# Designing a minibinder against a tick globin

A globin poses a problem of mixed chemistry: a pocket lined with aromatic and aliphatic side chains lies beside helical surfaces where nonpolar patches alternate with charges. A binder has to cover the oily parts without stranding polar groups. The target here was a globin from the tick Rhipicephalus sanguineus, and the binder was an 87-residue miniprotein. All structures and binding outcomes were computed, and no affinity measurement backs them.

Target sequence: MTPREKVAVRTVWSAFCKEHPDYGVLLFNAYFLKYPDNIKLFKHFKGKSLRTLSTDPEFSAHCSLVGEEITSIIEALDDVPRVLEILKKNALLHHRLRGVTPAHFTSFGQVVIDVLTANHEDLMTPATDNAWKKFFEDCGTVG

Starting binder: SEKEIRANLQKVRELKAEYDAVVADGTLTLEEKHKKKEPLIAQLFDYAIAATKAAPSDEQEAVAKQAAEIMREMMYIGFFYGEEETQ

Here is the predicted structure of the unmutated complex.
């Protein structure tokens, strides 16, 4: 990613997080609305509706951890070794997970881009949209 | 140095082959696979980081992408706290 692309990603993300303090929950709600079958990838949420999950503190905690992880990577974009250290921690925490595929990560990335576009249409120019696609590609979608 | 980058990326390739052999080993239980994979994942990232640090800052993204093409399945954003494999 170029320096301009990193600034574009950070600018939109900062605006989104400032406007939506519970952004992790917002992102997962959008994800499960579009892909309701993907709730079954999550042991503690399997068989629950979004209505039931919306008041579940475990769901809220999970969504917040994921949102904070995305923020940490975005903040470290200028320090490639640091990004790899964050990804190392994630891989060691999650290497035992089953049923998760590259397609699931690609689908989540597209949902994030769609949510950012819906909430910040004026900031999500074609160049910024492309920068977000590169961000999710670099973090593990294509090889 | 370029020699350092190549040496570290070669270690990534070798460890990835070892990792794939563990995944594919039908004689191992799931728990044995998890225990064998964990140190390999740590080493894969350590050599990827070493390869990246050996490059000038303007080349580090390119080196990290070469490592990522080898070890892609480990580069996911960790947002799935789904079911662990239990077999």
């Amino acid at each position: 990613m170029t320096p301009r692309e990193k600034v574009a990603v950070r600018t939109v993300w900062s605006a989104f997080c400032k406007e939506h303090p519970d952004y992790g929950v917002l992102l997962f709600n959008a994800y499960f609305l579009k892909y309701p079958d993907n709730i079954k990838l999550f042991k503690h949420f399997k068989g629950k509706s979004l209505r039931t999950l919306s008041t579940d503190p475990e769901f809220s905690a999970h969504c917040s951890l994921v949102g904070e992880e995305i923020t940490s990577i975005i903040e470290a974009l200028d320090d490639v070794p640091r990004v790899l250290e964050i990804l190392k921690k994630n891989a060691l925490l999650h290497h035992r997970l089953r049923g998760v595929t590259p397609a699931h990560f690609t689908s989540f990335g597209q949902v994030v881009i769609d949510v950012l576009t819906a909430n910040h249409e004026d900031l999500m120019t074609p160049a910024t949209d492309n920068a977000w696609k590169k961000f999710f590609e670099d973090c593990g979608t294509v090889g | 140095s370029e020699k350092e980058i190549r040496a570290n990326l070669q270690k990534v390739r070798e460890l990835k082959a070892e990792y794939d052999a563990v995944v594919a080993d039908g004689t191992l239980t799931l728990e044995e696979k998890h225990k064998k994979k964990e140190p390999l994942i740590a080493q894969l990232f350590d050599y990827a980081i070493a390869a990246t640090k050996a490059a000038p800052s303007d080349e580090q993204e390119a080196v990290a992408k070469q490592a990522a093409e080898i070890m892609r399945e480990m580069m996911y954003i960790g947002f799935f706290y789904g079911e662990e494999e239990t077999q």

The starting design laid its second and third helices against the target and reached into the pocket with the loop that follows them. Each round altered the current lead, initially this design, and was judged against it.

## Round 1: Y81D

Y81D was predicted to be tolerated, leaving the lead unchanged. The binder's loop residue Tyr81 had rested against target His62. Aspartate gave up that contact but formed a backbone hydrogen bond with target Lys43, which may have offset the loss of the ring.

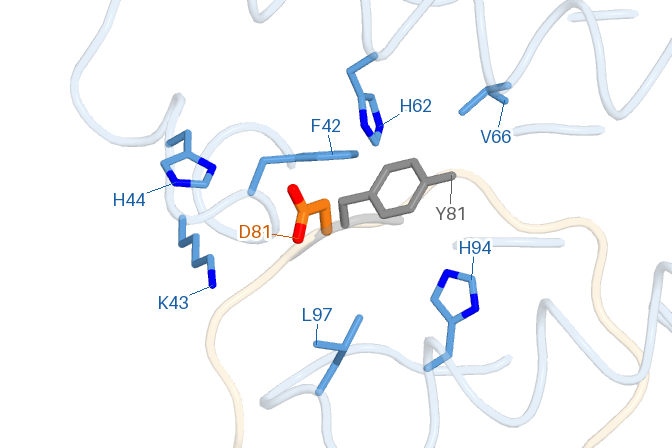
Y81D near target Lys43 and His62, with the old side chain in gray, the new one in orange and target residues in blue. Here and below, any dashes link polar atoms that lie close in one sampled model; a bond that most other predictions lack is treated as absent in the text.

## Round 2: E61N + E83M

With E61N + E83M, the binder was less likely to bind, by the model, and the pair was dropped. On binder helix 3, Glu61 had formed a salt bridge with target Lys6, whereas asparagine only grazed the surface. In the loop, Glu83 had paired with target Lys46 and Arg98; methionine instead lay against target Leu41, Phe42, Leu97 and Val100. The new nonpolar contacts probably failed to repay the lost charge pairs, though neither substitution was tested alone.

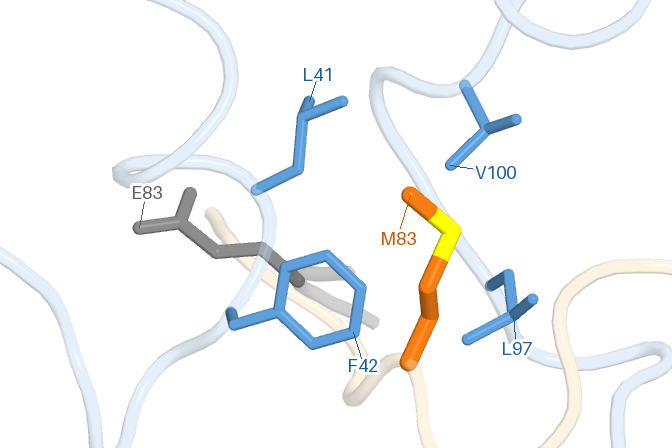
E83M near target Leu41, Phe42, Leu97 and Val100, with the old binder laid onto the new pose.

## Round 3: Y76F

Y76F left predicted binding about the same and was not kept. Like the tyrosine it replaced in the binder loop, phenylalanine touched target Pro102 and Phe105. It lost target Gly140 but gained a hydrogen bond from its backbone to target Asn90. The hydroxyl appeared dispensable.

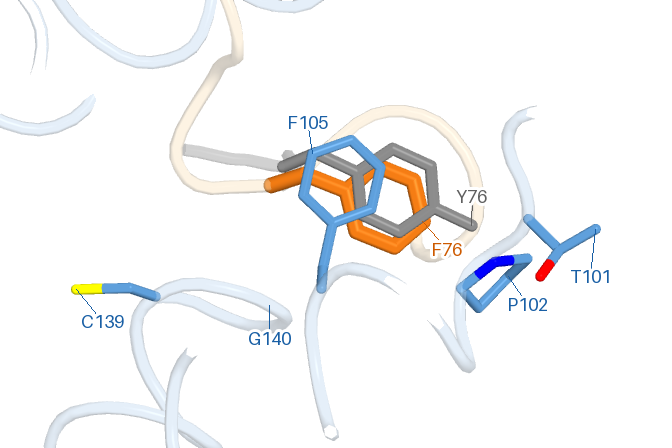
Y76F near target Pro102, Phe105 and Gly140.

## Round 4: E83D

The model treated E83D as neutral, so the lead stood. The shorter acid in the binder loop no longer reached target Lys43 or Lys46, but preserved the salt bridge and backbone hydrogen bond with target Arg98. Pairing with that arginine may have been sufficient here.

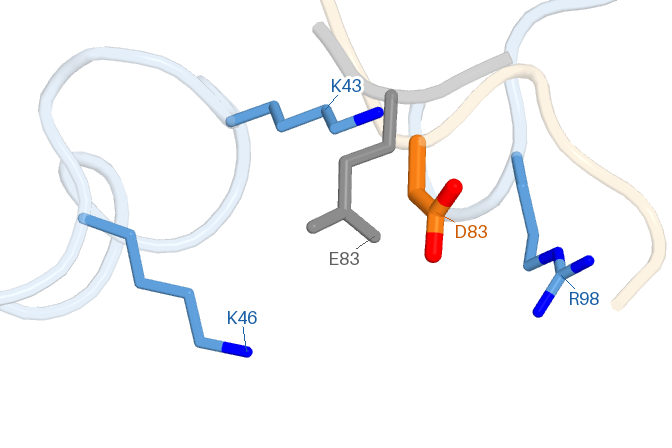
E83D near target Lys43, Lys46 and Arg98.

## Round 5: E61D + A64Y

E61D + A64Y was predicted to bind more tightly and became the current lead. Both positions lie on binder helix 3. Asp61 retained the salt bridge to target Lys6, while losing the hydrogen bond to the backbone of target Met1. Where Ala64 had scarcely reached the target, tyrosine covered its Val80, Leu84 and Leu87 and hydrogen-bonded to the backbone of its Asp138.

Tyrosine suits such a spot, offering a ring to nonpolar surface and a hydroxyl to a polar edge. Filling this space is a plausible explanation, but the two substitutions were not separated.

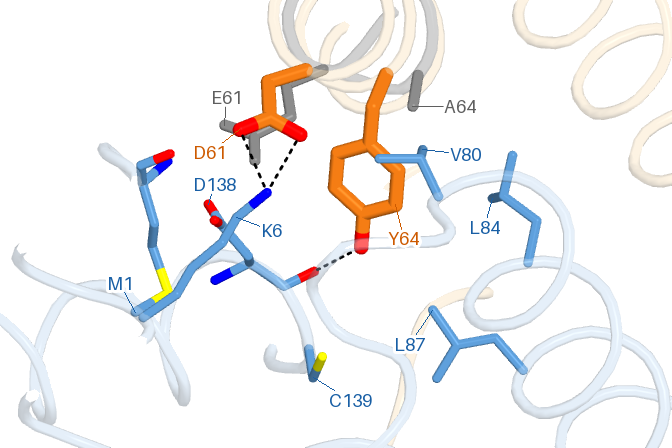
E61D + A64Y near target Lys6, Val80, Leu84, Leu87 and Asp138.

## Round 6: F45R + I49M

F45R + I49M was predicted to be severely damaging and was discarded. On binder helix 2, Phe45 had covered target Leu84, Leu87, Lys88 and Ala91, while Ile49 met target Leu84 and Glu85. The variant could not be placed reliably, so its contacts were unknown. Putting arginine on a largely nonpolar patch beside a lysine would plausibly be costly, although methionine may have contributed.

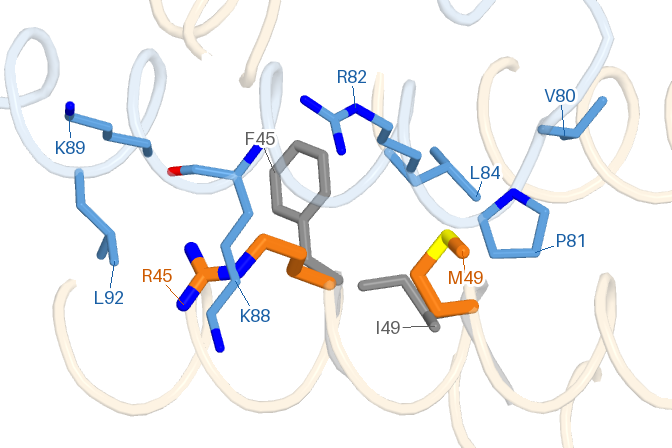
F45R + I49M near target Leu84, Lys88 and Leu92, with the variant laid onto the earlier design's pose.

## Round 7: Y76F

Tried on the current lead, Y76F was again predicted to be tolerated and was not adopted. Either ring at this binder loop position contacted target Phe105, with the backbone bonded to target Asn90. Phenylalanine exchanged target Gly140 for His94, reinforcing the inference that the hydroxyl added little.

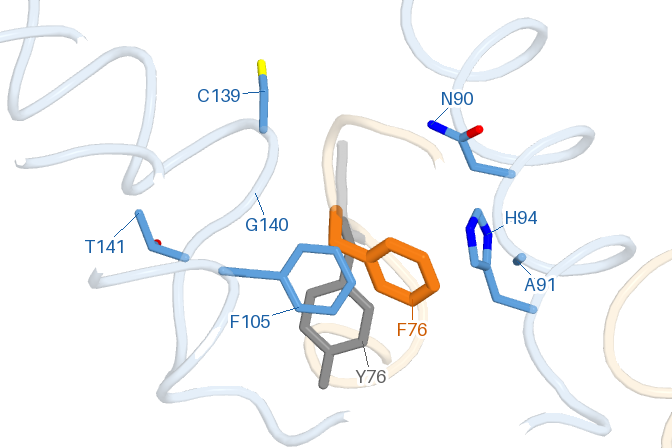
Y76F near target Asn90, His94, Phe105 and Gly140.

## Round 8: Y81D

Repeating Y81D made no clear difference to predicted binding, and the lead kept tyrosine. Both residues touched target His62 and bonded to the backbone of target Lys43. Aspartate added contact with target Phe42 and a hydrogen bond to target His44, but binder Ile77 lost its backbone bond to target Cys139. These shifts may have cancelled.

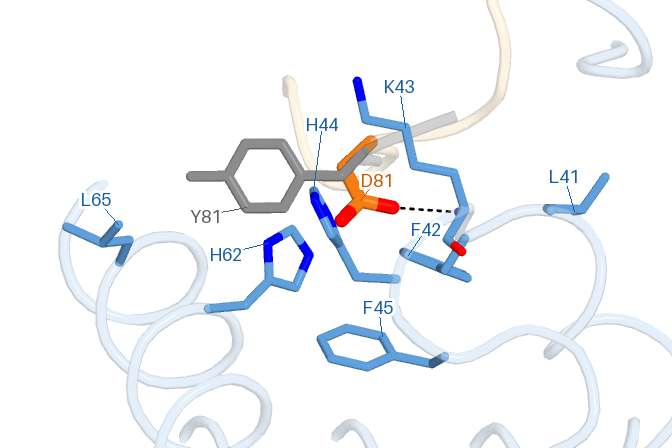
Y81D near target Phe42, Lys43, His44 and His62.

## Round 9: H34Y

The H34Y variant was about as likely to bind, by the model, and was set aside. On binder helix 2, histidine had leaned against target Arg96, and tyrosine reached target His95 as well. Either ring seemed adequate beside this polar target loop.

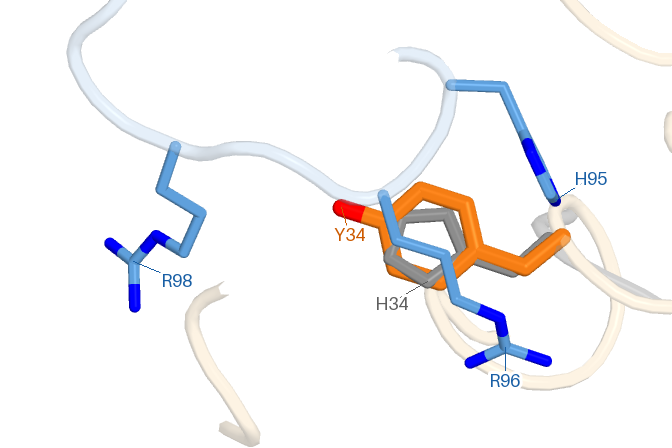
H34Y near target His95 and Arg96.

## Round 10: K53E

K53E was predicted to be tolerated, with no change of lead. Lysine and glutamate on binder helix 2 both touched target Pro81, and neither formed a salt bridge. Proline carries no charge, which may explain why the reversal mattered little.

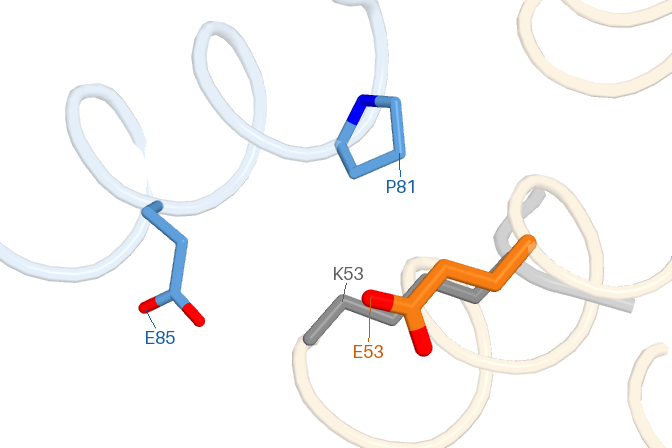
K53E near target Pro81 and Glu85.

## Round 11: E38R + I49V

Predicted binding held level with E38R + I49V, and neither helix 2 substitution was retained. Binder Arg38 kept the glutamate's contact with target His95 and also reached target Leu92, hydrogen-bonding to its backbone. Binder Val49 met target Leu84 and Glu85 just as isoleucine had. A smaller branched side chain thus seemed acceptable, at least alongside Arg38.

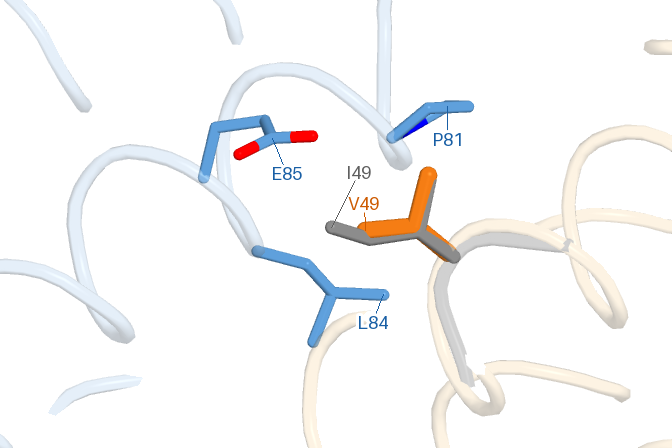
I49V near target Pro81, Leu84 and Glu85.

## Round 12: Y64H + M74L

Y64H + M74L was neutral in the model and was not carried forward. On binder helix 3, histidine lost target Leu87 but preserved the tyrosine's contacts with target Val80 and Leu84 and its bond to the Asp138 backbone. At binder position 74, both methionine and leucine only brushed target Leu87 and Ala91. Another ring capable of hydrogen bonding could apparently stand in for Tyr64.

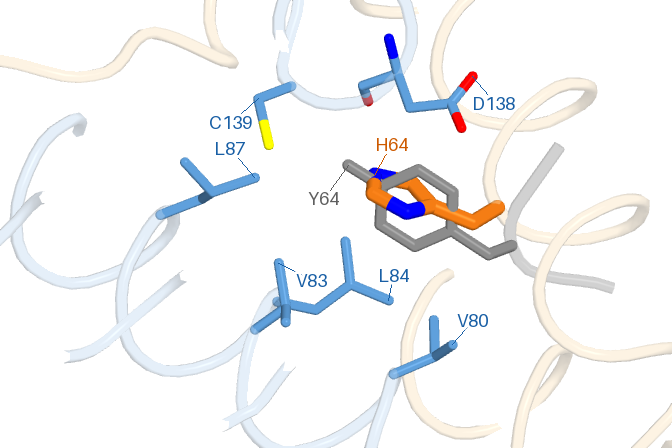
Y64H near target Val80, Leu84, Leu87 and Asp138.

## Round 13: I41Y

I41Y was predicted to bind more weakly, so isoleucine stayed. From binder helix 2, Ile41 had nestled against target Ala91, Leu92 and His95. Tyrosine lost the Leu92 contact, as did neighboring binder Ala42. The larger ring probably fitted poorly where the helices lay close together.

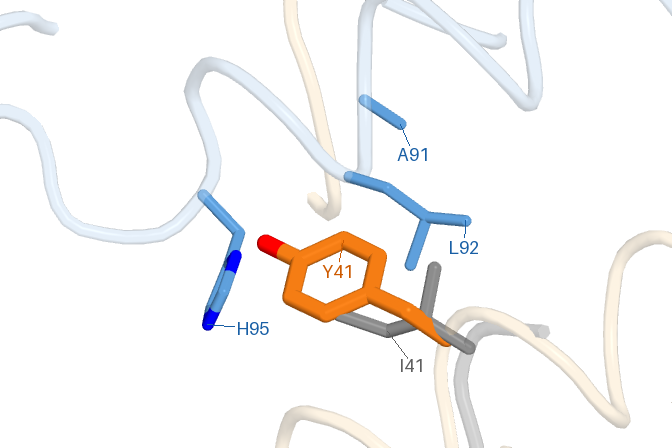
I41Y near target Ala91, Leu92 and His95.

## Round 14: F79I

F79I was predicted to be advantageous, and this variant became the current lead. In the binder loop, Phe79 had sat among target Phe28, Val66, Phe105 and Phe108. Isoleucine lost Val66 but kept the aromatic neighbors and the hydrogen bond from its backbone to target His62. A compact aliphatic side chain may have fitted the pocket more comfortably, though the contacts alone did not explain the gain.

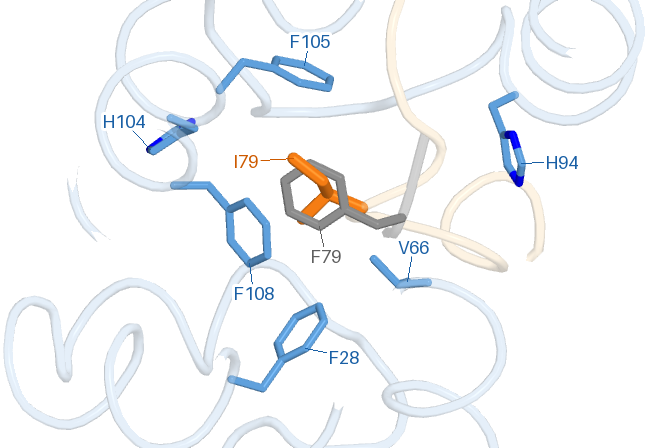
F79I near target Phe28, Val66, Phe105 and Phe108.

## Round 15: L30I

L30I had no appreciable predicted effect and was not kept. Neither residue at this position on binder helix 2 made lasting contact with the target, so a conservative exchange had little to disturb.

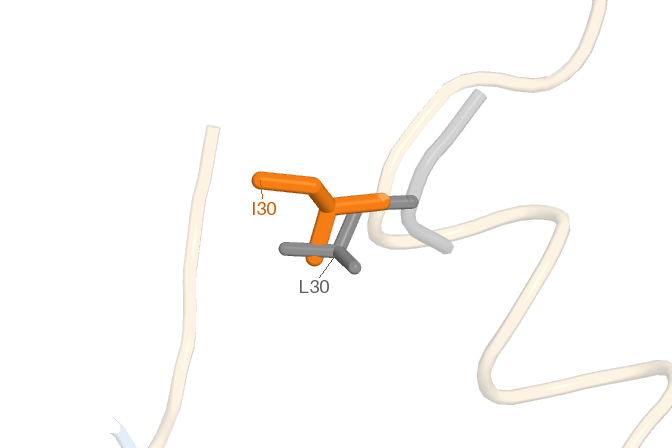
L30I, with no target residue close enough to be drawn.

## Round 16: Y81F

Y81F made the design less likely to bind, by the model, and was rejected. Binder Tyr81 had touched target His62 and His94, whereas phenylalanine retained only His62. Since aspartate had been tolerated in earlier leads, this loop position may prefer a polar group. That inference remained tentative, because no hydrogen bond from the tyrosine hydroxyl was seen.

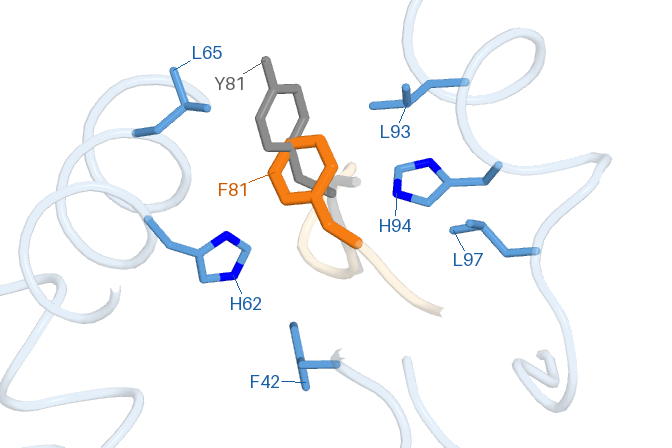
Y81F near target His62 and His94.

## What the target wants from a binder

The best design carried E61D + A64Y + F79I. It was predicted to bind more tightly than the start, with a confidently modelled interface.

Final binder: SEKEIRANLQKVRELKAEYDAVVADGTLTLEEKHKKKEPLIAQLFDYAIAATKAAPSDEQDAVYKQAAEIMREMMYIGIFYGEEETQ

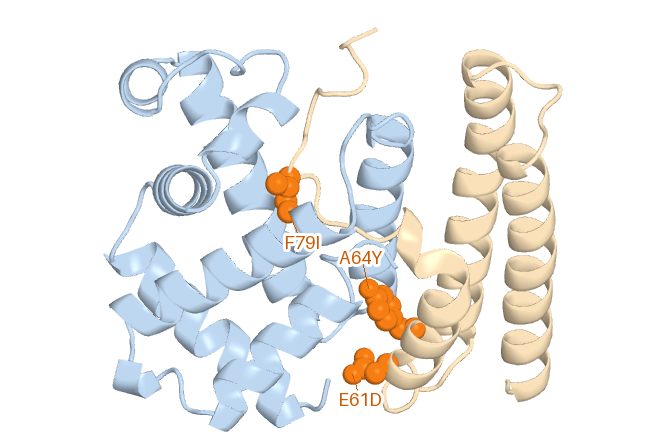
The final complex, with the target in pale blue, the binder in pale orange and side chains that differ from the start as orange spheres.

The predictions favor nonpolar side chains along binder helix 2, where Ile41, Phe45 and Ile49 covered the target surface from Leu84 to His95. On helix 3, they favor an acid at position 61, facing target Lys6, and a hydrogen-bonding ring at 64, between target Val80, Leu84 and Asp138, although these were introduced together.

In the pocket, isoleucine was preferred to phenylalanine at binder position 79, flanked by Ile77 and Phe80, which made nonpolar contacts but were never varied. Either tyrosine or phenylalanine served at binder position 76, tyrosine or aspartate at 81, and either acid at 83.

The predictions argue against a bulky tyrosine at binder position 41 and phenylalanine at 81. They also disfavor removing the acids at 61 and 83 together and, most strongly, combining arginine at 45 with methionine at 49.